Designing a minibinder against a nucleotidyltransferase

The target is a nucleotidyltransferase from Bifidobacterium oedipodis, or possibly one domain of it: METQEDQRVDDGMTLTPAPIAQIARPIARANGICQLYLFGSRANGNANPDSDVDFLYSVDQNTNRVTSVREFRQALRDALGTDVDLVRKDYLTEPIENPLAALQRDLFVSNIMSHKVYRILPQEGADNE

The starting minibinder is: MPKYSDEELRLLRVADEQEKDLEENGNEDYKIEREQIKFVRERIPTLSVPELLKEFHRKFRGQ

A model of the two together, with the target as the first chain:
């Protein structure tokens, strides 16, 4: 059920985590996403209007749904009105043999985990008032 | 003294070591690895490490 003003956060203002979560959650569910987290400048309060919205995600492997990451990203971009970066949660732990890429990933994970990460899916207790 | 942080110096050192290993193998099939080395070298002077790490992921894993 859509509300009249908040269906799309399209005022061009800085999005905070709660509106982002409200918009992204149904889109993620429609695309077979079972875990979704906001990280980066939008999660940390350091964003400006040009900042990307950064998400970690997992696809539900026990469903027959096939997720197009491109379509998921585009749906998020359309709904949020800004660019979106998606990171697979598996990337954070998968083996990497290339030494430079392995170091980059290790530092990337360390940076994410040293700052706020905002959980969107699964929802805790169905409310967060 | 260079203005690079310890993380930046580590990234550059690993890039140099990897490039040396690629040259020793004499294989032209390592195009992606060479692009990654070039990317790190070009972006370290102008990006913070968090920004570089995000852009690296977006370019090489987010495609």

All structures and binding effects here are computed rather than measured, and would need confirming by experiment.

The first candidate makes the replacement R58E in the starting design, our current lead. R58, on binder helix 3, forms salt bridges with the target's D52 and D83. In simulations of the complex, the R58E variant binds far less favorably than the current lead. No reliable pose emerges, probably because glutamate brings negative charge to an already acidic patch.

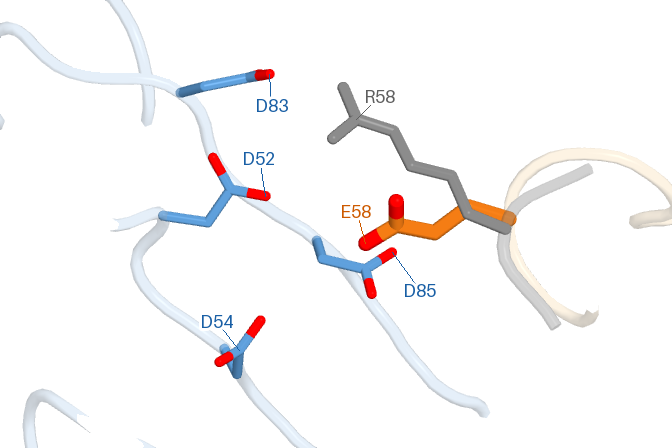
R58E overlaid on the lead's pose near target D52, D54, D83 and D85, with the old side chain gray, the new one orange and target residues blue. These views use one predicted model apiece and draw its polar contacts as dashes; only those that persist from model to model count as bonds in the text.

Next is Q18A, on binder helix 1, where glutamine hydrogen bonds to target N98 and the backbone of L100. This variant is predicted to bind much less avidly than the current lead. Its placement on the target is uncertain. Alanine cannot make those hydrogen bonds and is presumably too small to compensate by packing.

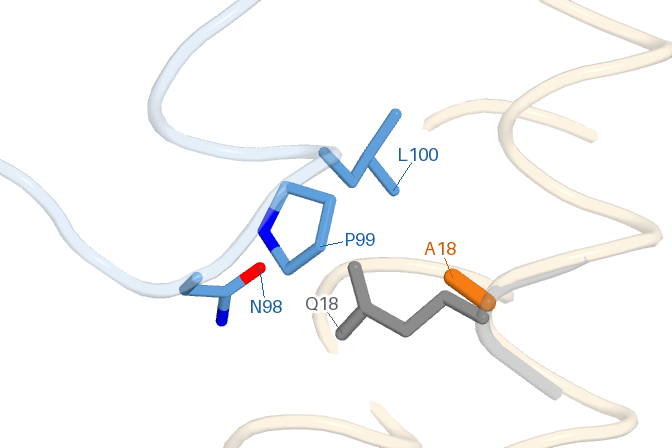
Q18A overlaid on the lead's pose beside target N98, P99 and L100.

H57Y changes a helix 3 histidine that rests against target V87, Y91 and F108. If we introduce it, the prediction is tighter binding, and this candidate becomes the current lead. Tyrosine keeps V87 and Y91, gives up F108, and hydrogen bonds to the backbone of target R88. Nearby, binder K54 gains a salt bridge to target D85 and packs on F108, while binder R58 loses target D52. The benefit plausibly comes from a ring that packs while its hydroxyl reaches a backbone partner.

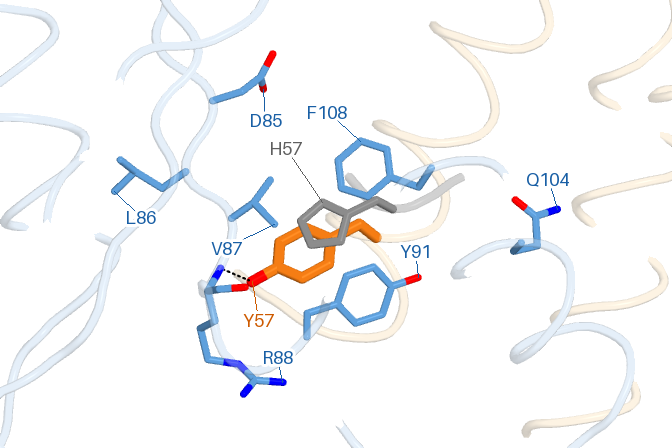
H57Y among target V87, R88, Y91 and F108.

The next candidate pairs Q18L with R58K. Binder Q18 hydrogen bonds to target N98 and the L100 backbone, and binder R58 now pairs with target D85 while lying near the like-charged R73. Our model estimates that the pair boosts binding, so both replacements join the current lead. L18 packs on target P99, and K58 keeps the D85 salt bridge and packs against that residue without the close approach to R73. Binder K54 shifts its packing from target F108 to D85. Added nonpolar contact or reduced repulsion could explain the gain, but we cannot separate them.

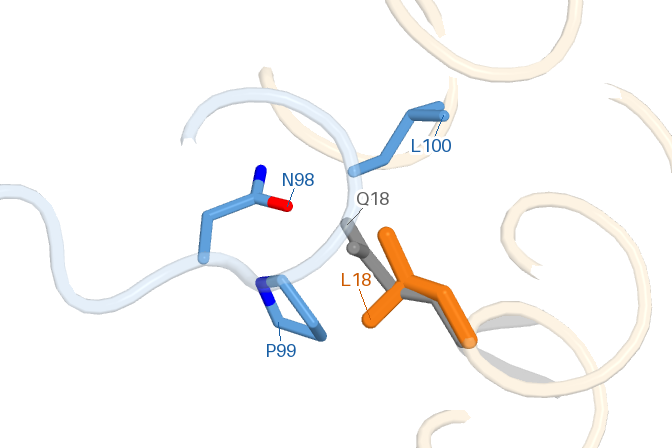
Q18L beside target N98, P99 and L100.

Now take K58R with R61Y, both on helix 3. K58 pairs with target D85. R61 packs on target Y91 and I96, forms a salt bridge with E94, and makes a backbone hydrogen bond to R88, whose like charge is close. For this variant, we'd expect binding on par with the current lead's, and the lead stays. R58 still pairs with D85. Y61 keeps the packing and backbone bond and adds target A101, perhaps offsetting the lost salt bridge.

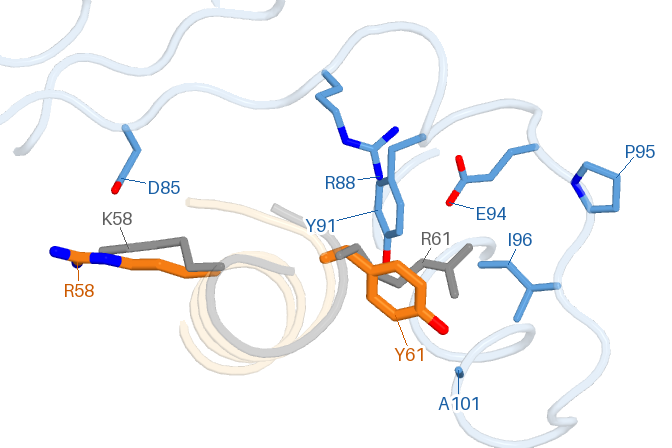
R61Y and K58R with target D85, R88, Y91, E94, I96 and A101.

L18A and E33Q come together. L18 lies against target P99, and E33, on binder helix 2, only grazes target N98. In simulations, this variant binds much less favorably than the current lead and finds no dependable pose. Alanine at 18 is the natural suspect given its earlier result, though E33Q may contribute.

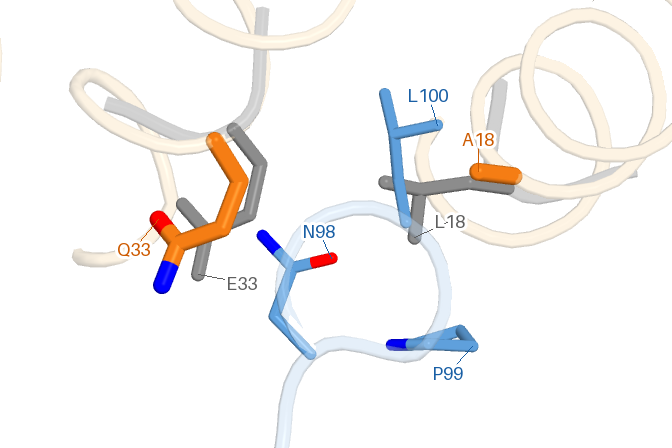
L18A and E33Q overlaid on the lead's pose near target N98, P99 and L100.

Another candidate combines R10Y and L18V on helix 1, where R10 touches target L103 and L18 touches P99. It is expected to bind far less avidly than the current lead. Yet the new residues keep the same partners, so the contacts do not explain the drop. Valine is shorter than leucine and less suited to helices, but either replacement could be responsible.

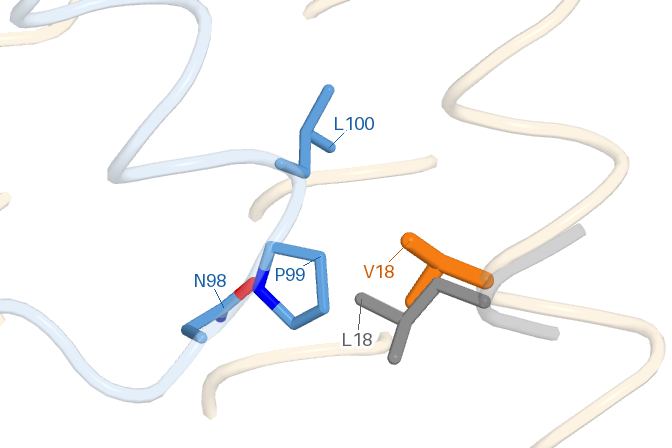
L18V beside target N98, P99 and L100.

Y57R replaces the tyrosine that packs on target V87 and Y91 and bonds to the R88 backbone. If we introduce it, we predict much looser binding than the current lead's. The complex has no trustworthy pose. A flexible, charged side chain is probably a poor substitute for a ring in this largely nonpolar site.

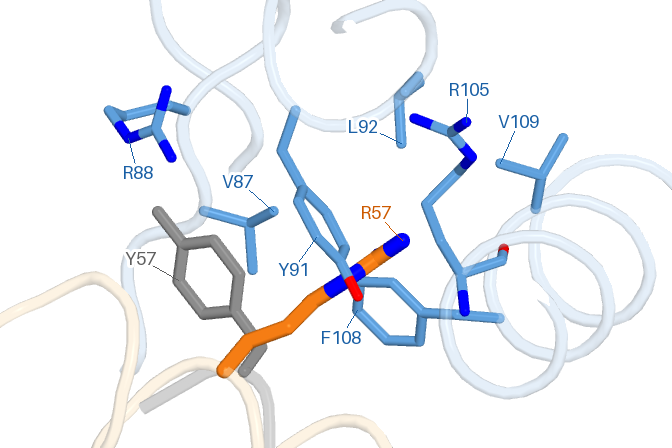
Y57R overlaid on the lead's pose among target V87, R88, Y91, R105 and F108.

E7K reverses the charge of a helix 1 residue lying against target L107. Our model estimates that binding is essentially unchanged, and the current lead is kept. Lysine touches L107 too, suggesting that the contact relies on the side chain's carbon stem rather than its charge.

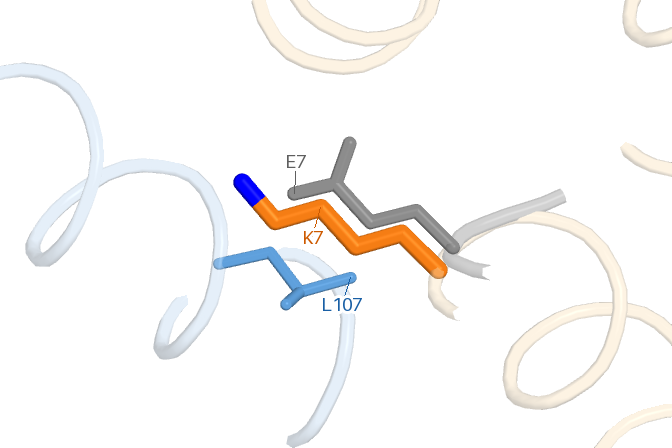
E7K next to target L107.

Next come V14I and F56Y. Binder V14 sits against target P99, L100 and L103, and binder F56 against target A101 and Q104. We'd expect binding to be far weaker than the current lead's. No convincing pose is found. The added hydroxyl at 56 may be hard to accommodate, but the two replacements are not tested apart.

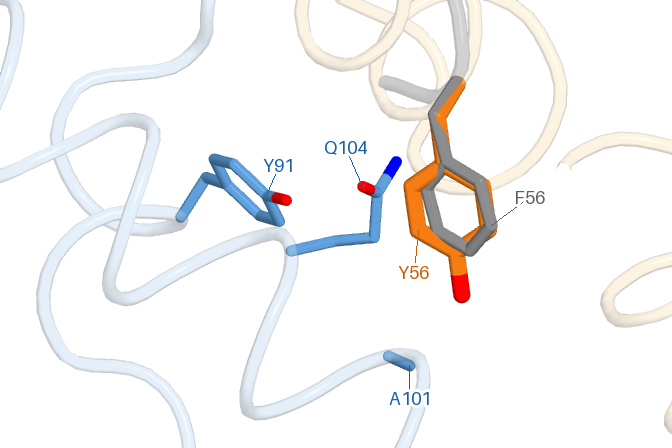
F56Y overlaid on the lead's pose near target Y91, A101 and Q104.

E33K is paired with Y57N. E33 brushes target N98, while Y57 contacts target V87, Y91 and the R88 backbone. The simulated variant binds far less favorably than the current lead, with no settled position on the target. Asparagine lacks tyrosine's ring and reach, which may be enough to explain this, although E33K cannot be cleared.

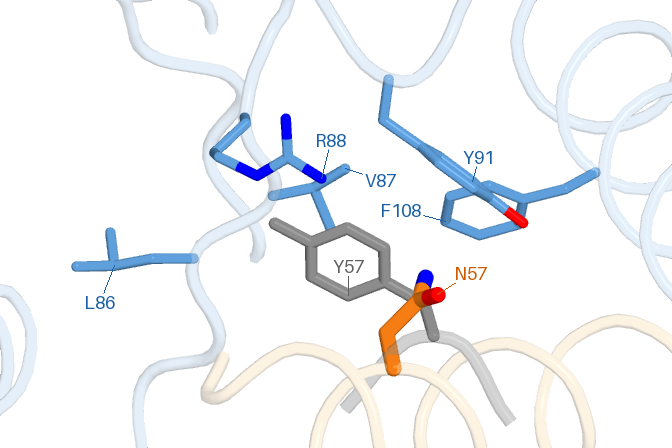
Y57N overlaid on the lead's pose among target V87, R88, Y91 and F108.

V40T alters a helix 2 valine that packs on target L100. This variant is predicted to bind more avidly than the current lead, and it takes over as lead. Threonine keeps the L100 contact and adds a hydrogen bond to target Q104, while binder I37 regains contact with L100. Being nearly valine's shape, threonine can apparently supply a polar partner without spoiling the fit.

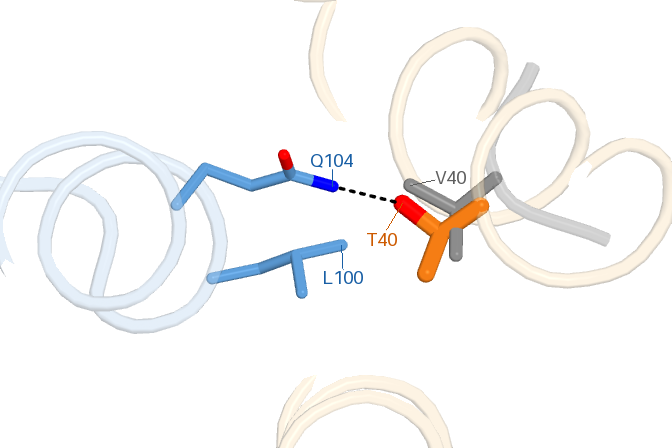
V40T with target L100 and Q104.

P50V replaces a helix 3 proline that scarcely reaches target N111. If we introduce it, the prediction is steady binding, so the current lead remains. Valine is just as marginal a contact, and although binder K54 picks up target F108, position 50 seems too peripheral to matter much.

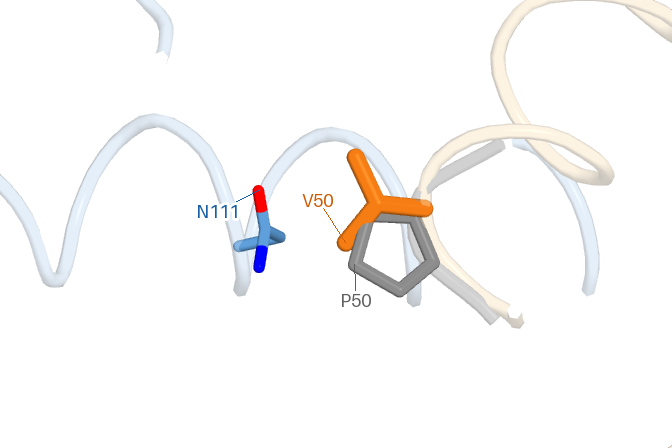
P50V near target N111.

The following candidate carries E33H and T40D. E33 sits at the fringe of target N98, and T40 touches target L100 and bonds to Q104. Our model estimates that the pair sharply diminishes binding relative to the current lead. It yields no reliable pose. Burying aspartate's charge against a leucine would be costly, though the share due to E33H is unknown.

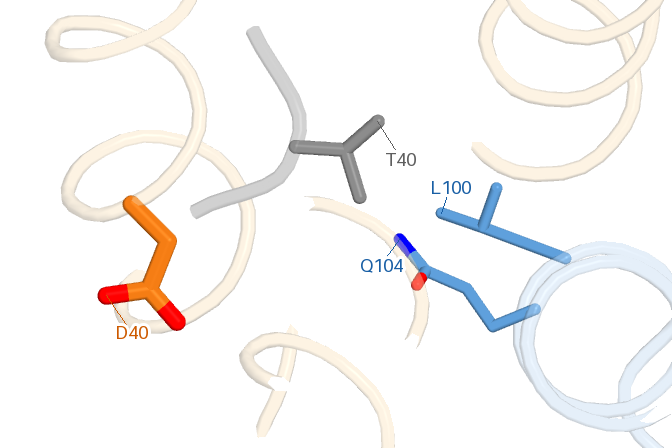
T40D overlaid on the lead's pose with target L100 and Q104.

R10K changes the binder arginine resting on target L103. We'd expect binding to match the current lead's, and the replacement is not kept. Lysine preserves the contact, presumably because it offers a similar long stem and the same charge.

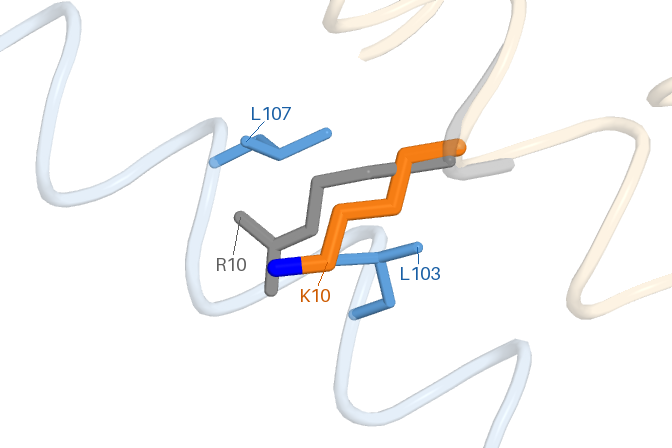
R10K near target L103 and L107.

Y57W enlarges the ring that contacts target V87, Y91 and the R88 backbone. In simulations, this variant binds much less favorably than the current lead. Tryptophan packs more widely, on target D85, L86, V87, Y91 and F108, but the bond to R88 disappears. Binder R61 also loses its backbone bond to R88 and its contact with target I96. The larger ring seems to displace interactions worth more than those it adds.

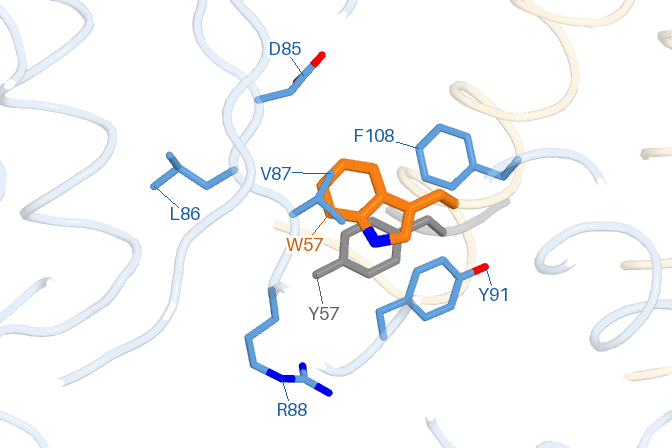
Y57W among target D85, L86, V87, R88, Y91 and F108.

V14Y replaces the helix 1 valine against target P99, L100 and L103. The variant is expected to bind about as well as the current lead, which stays. Tyrosine keeps those partners, while binder L18 shifts from target P99 to L100 and binder I37 loses L100. The bulk appears to be absorbed by rearrangement, with no net gain.

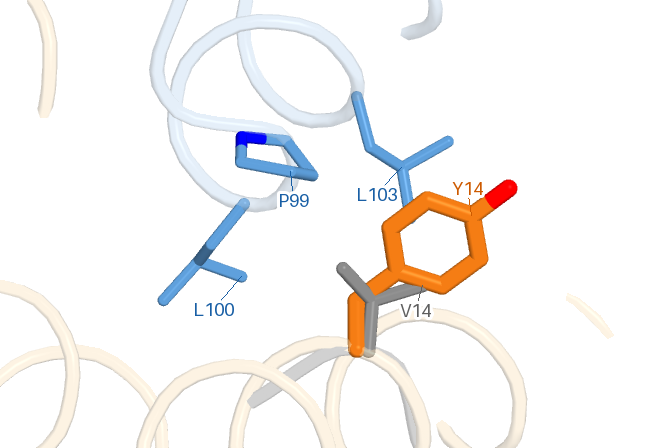
V14Y against target P99, L100 and L103.

The best design overall carries Q18L, V40T, H57Y and R58K. It is predicted to bind far better than the start, with a confidently modelled interface: MPKYSDEELRLLRVADELEKDLEENGNEDYKIEREQIKFTRERIPTLSVPELLKEFYKKFRGQ

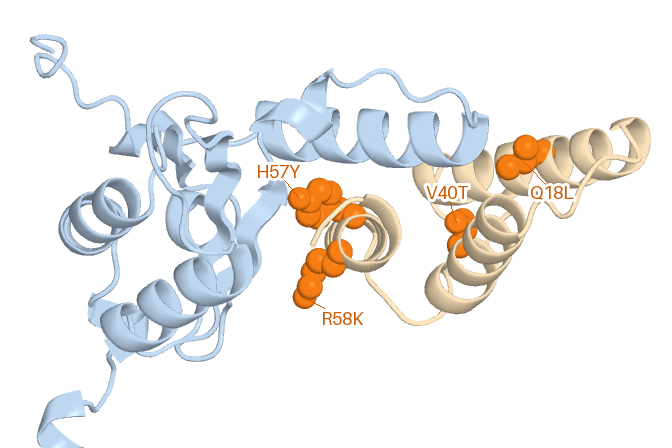
The final complex, with the target pale blue, the binder pale orange and the changed side chains as orange spheres.

The predictions favor a binder that covers the target's nonpolar P99, L100, L103 and L107, here through L11, V14, A15, L18, I37 and L53, with F56 against target A101 and Q104. Binder position 18 does well with leucine and poorly with alanine. At position 40, threonine both packs on target L100 and hydrogen bonds to Q104, while binder Q36 supplies a hydrogen bond to target N98.

On helix 3, they favor tyrosine at 57, packing on target V87 and Y91 and reaching the R88 backbone, and positive side chains at 54 and 58 facing the target's D52, D54 and D85. Binder R61 covers target Y91 and I96 and pairs with E94. Positions 7, 10, 14 and 50 tolerate certain replacements without predicted gain. The predictions argue against glutamate at 58 and arginine or tryptophan at 57. Aspartate at 40, asparagine at 57, valine at 18 and tyrosine at 56 also deserve caution, though each appears only alongside another replacement.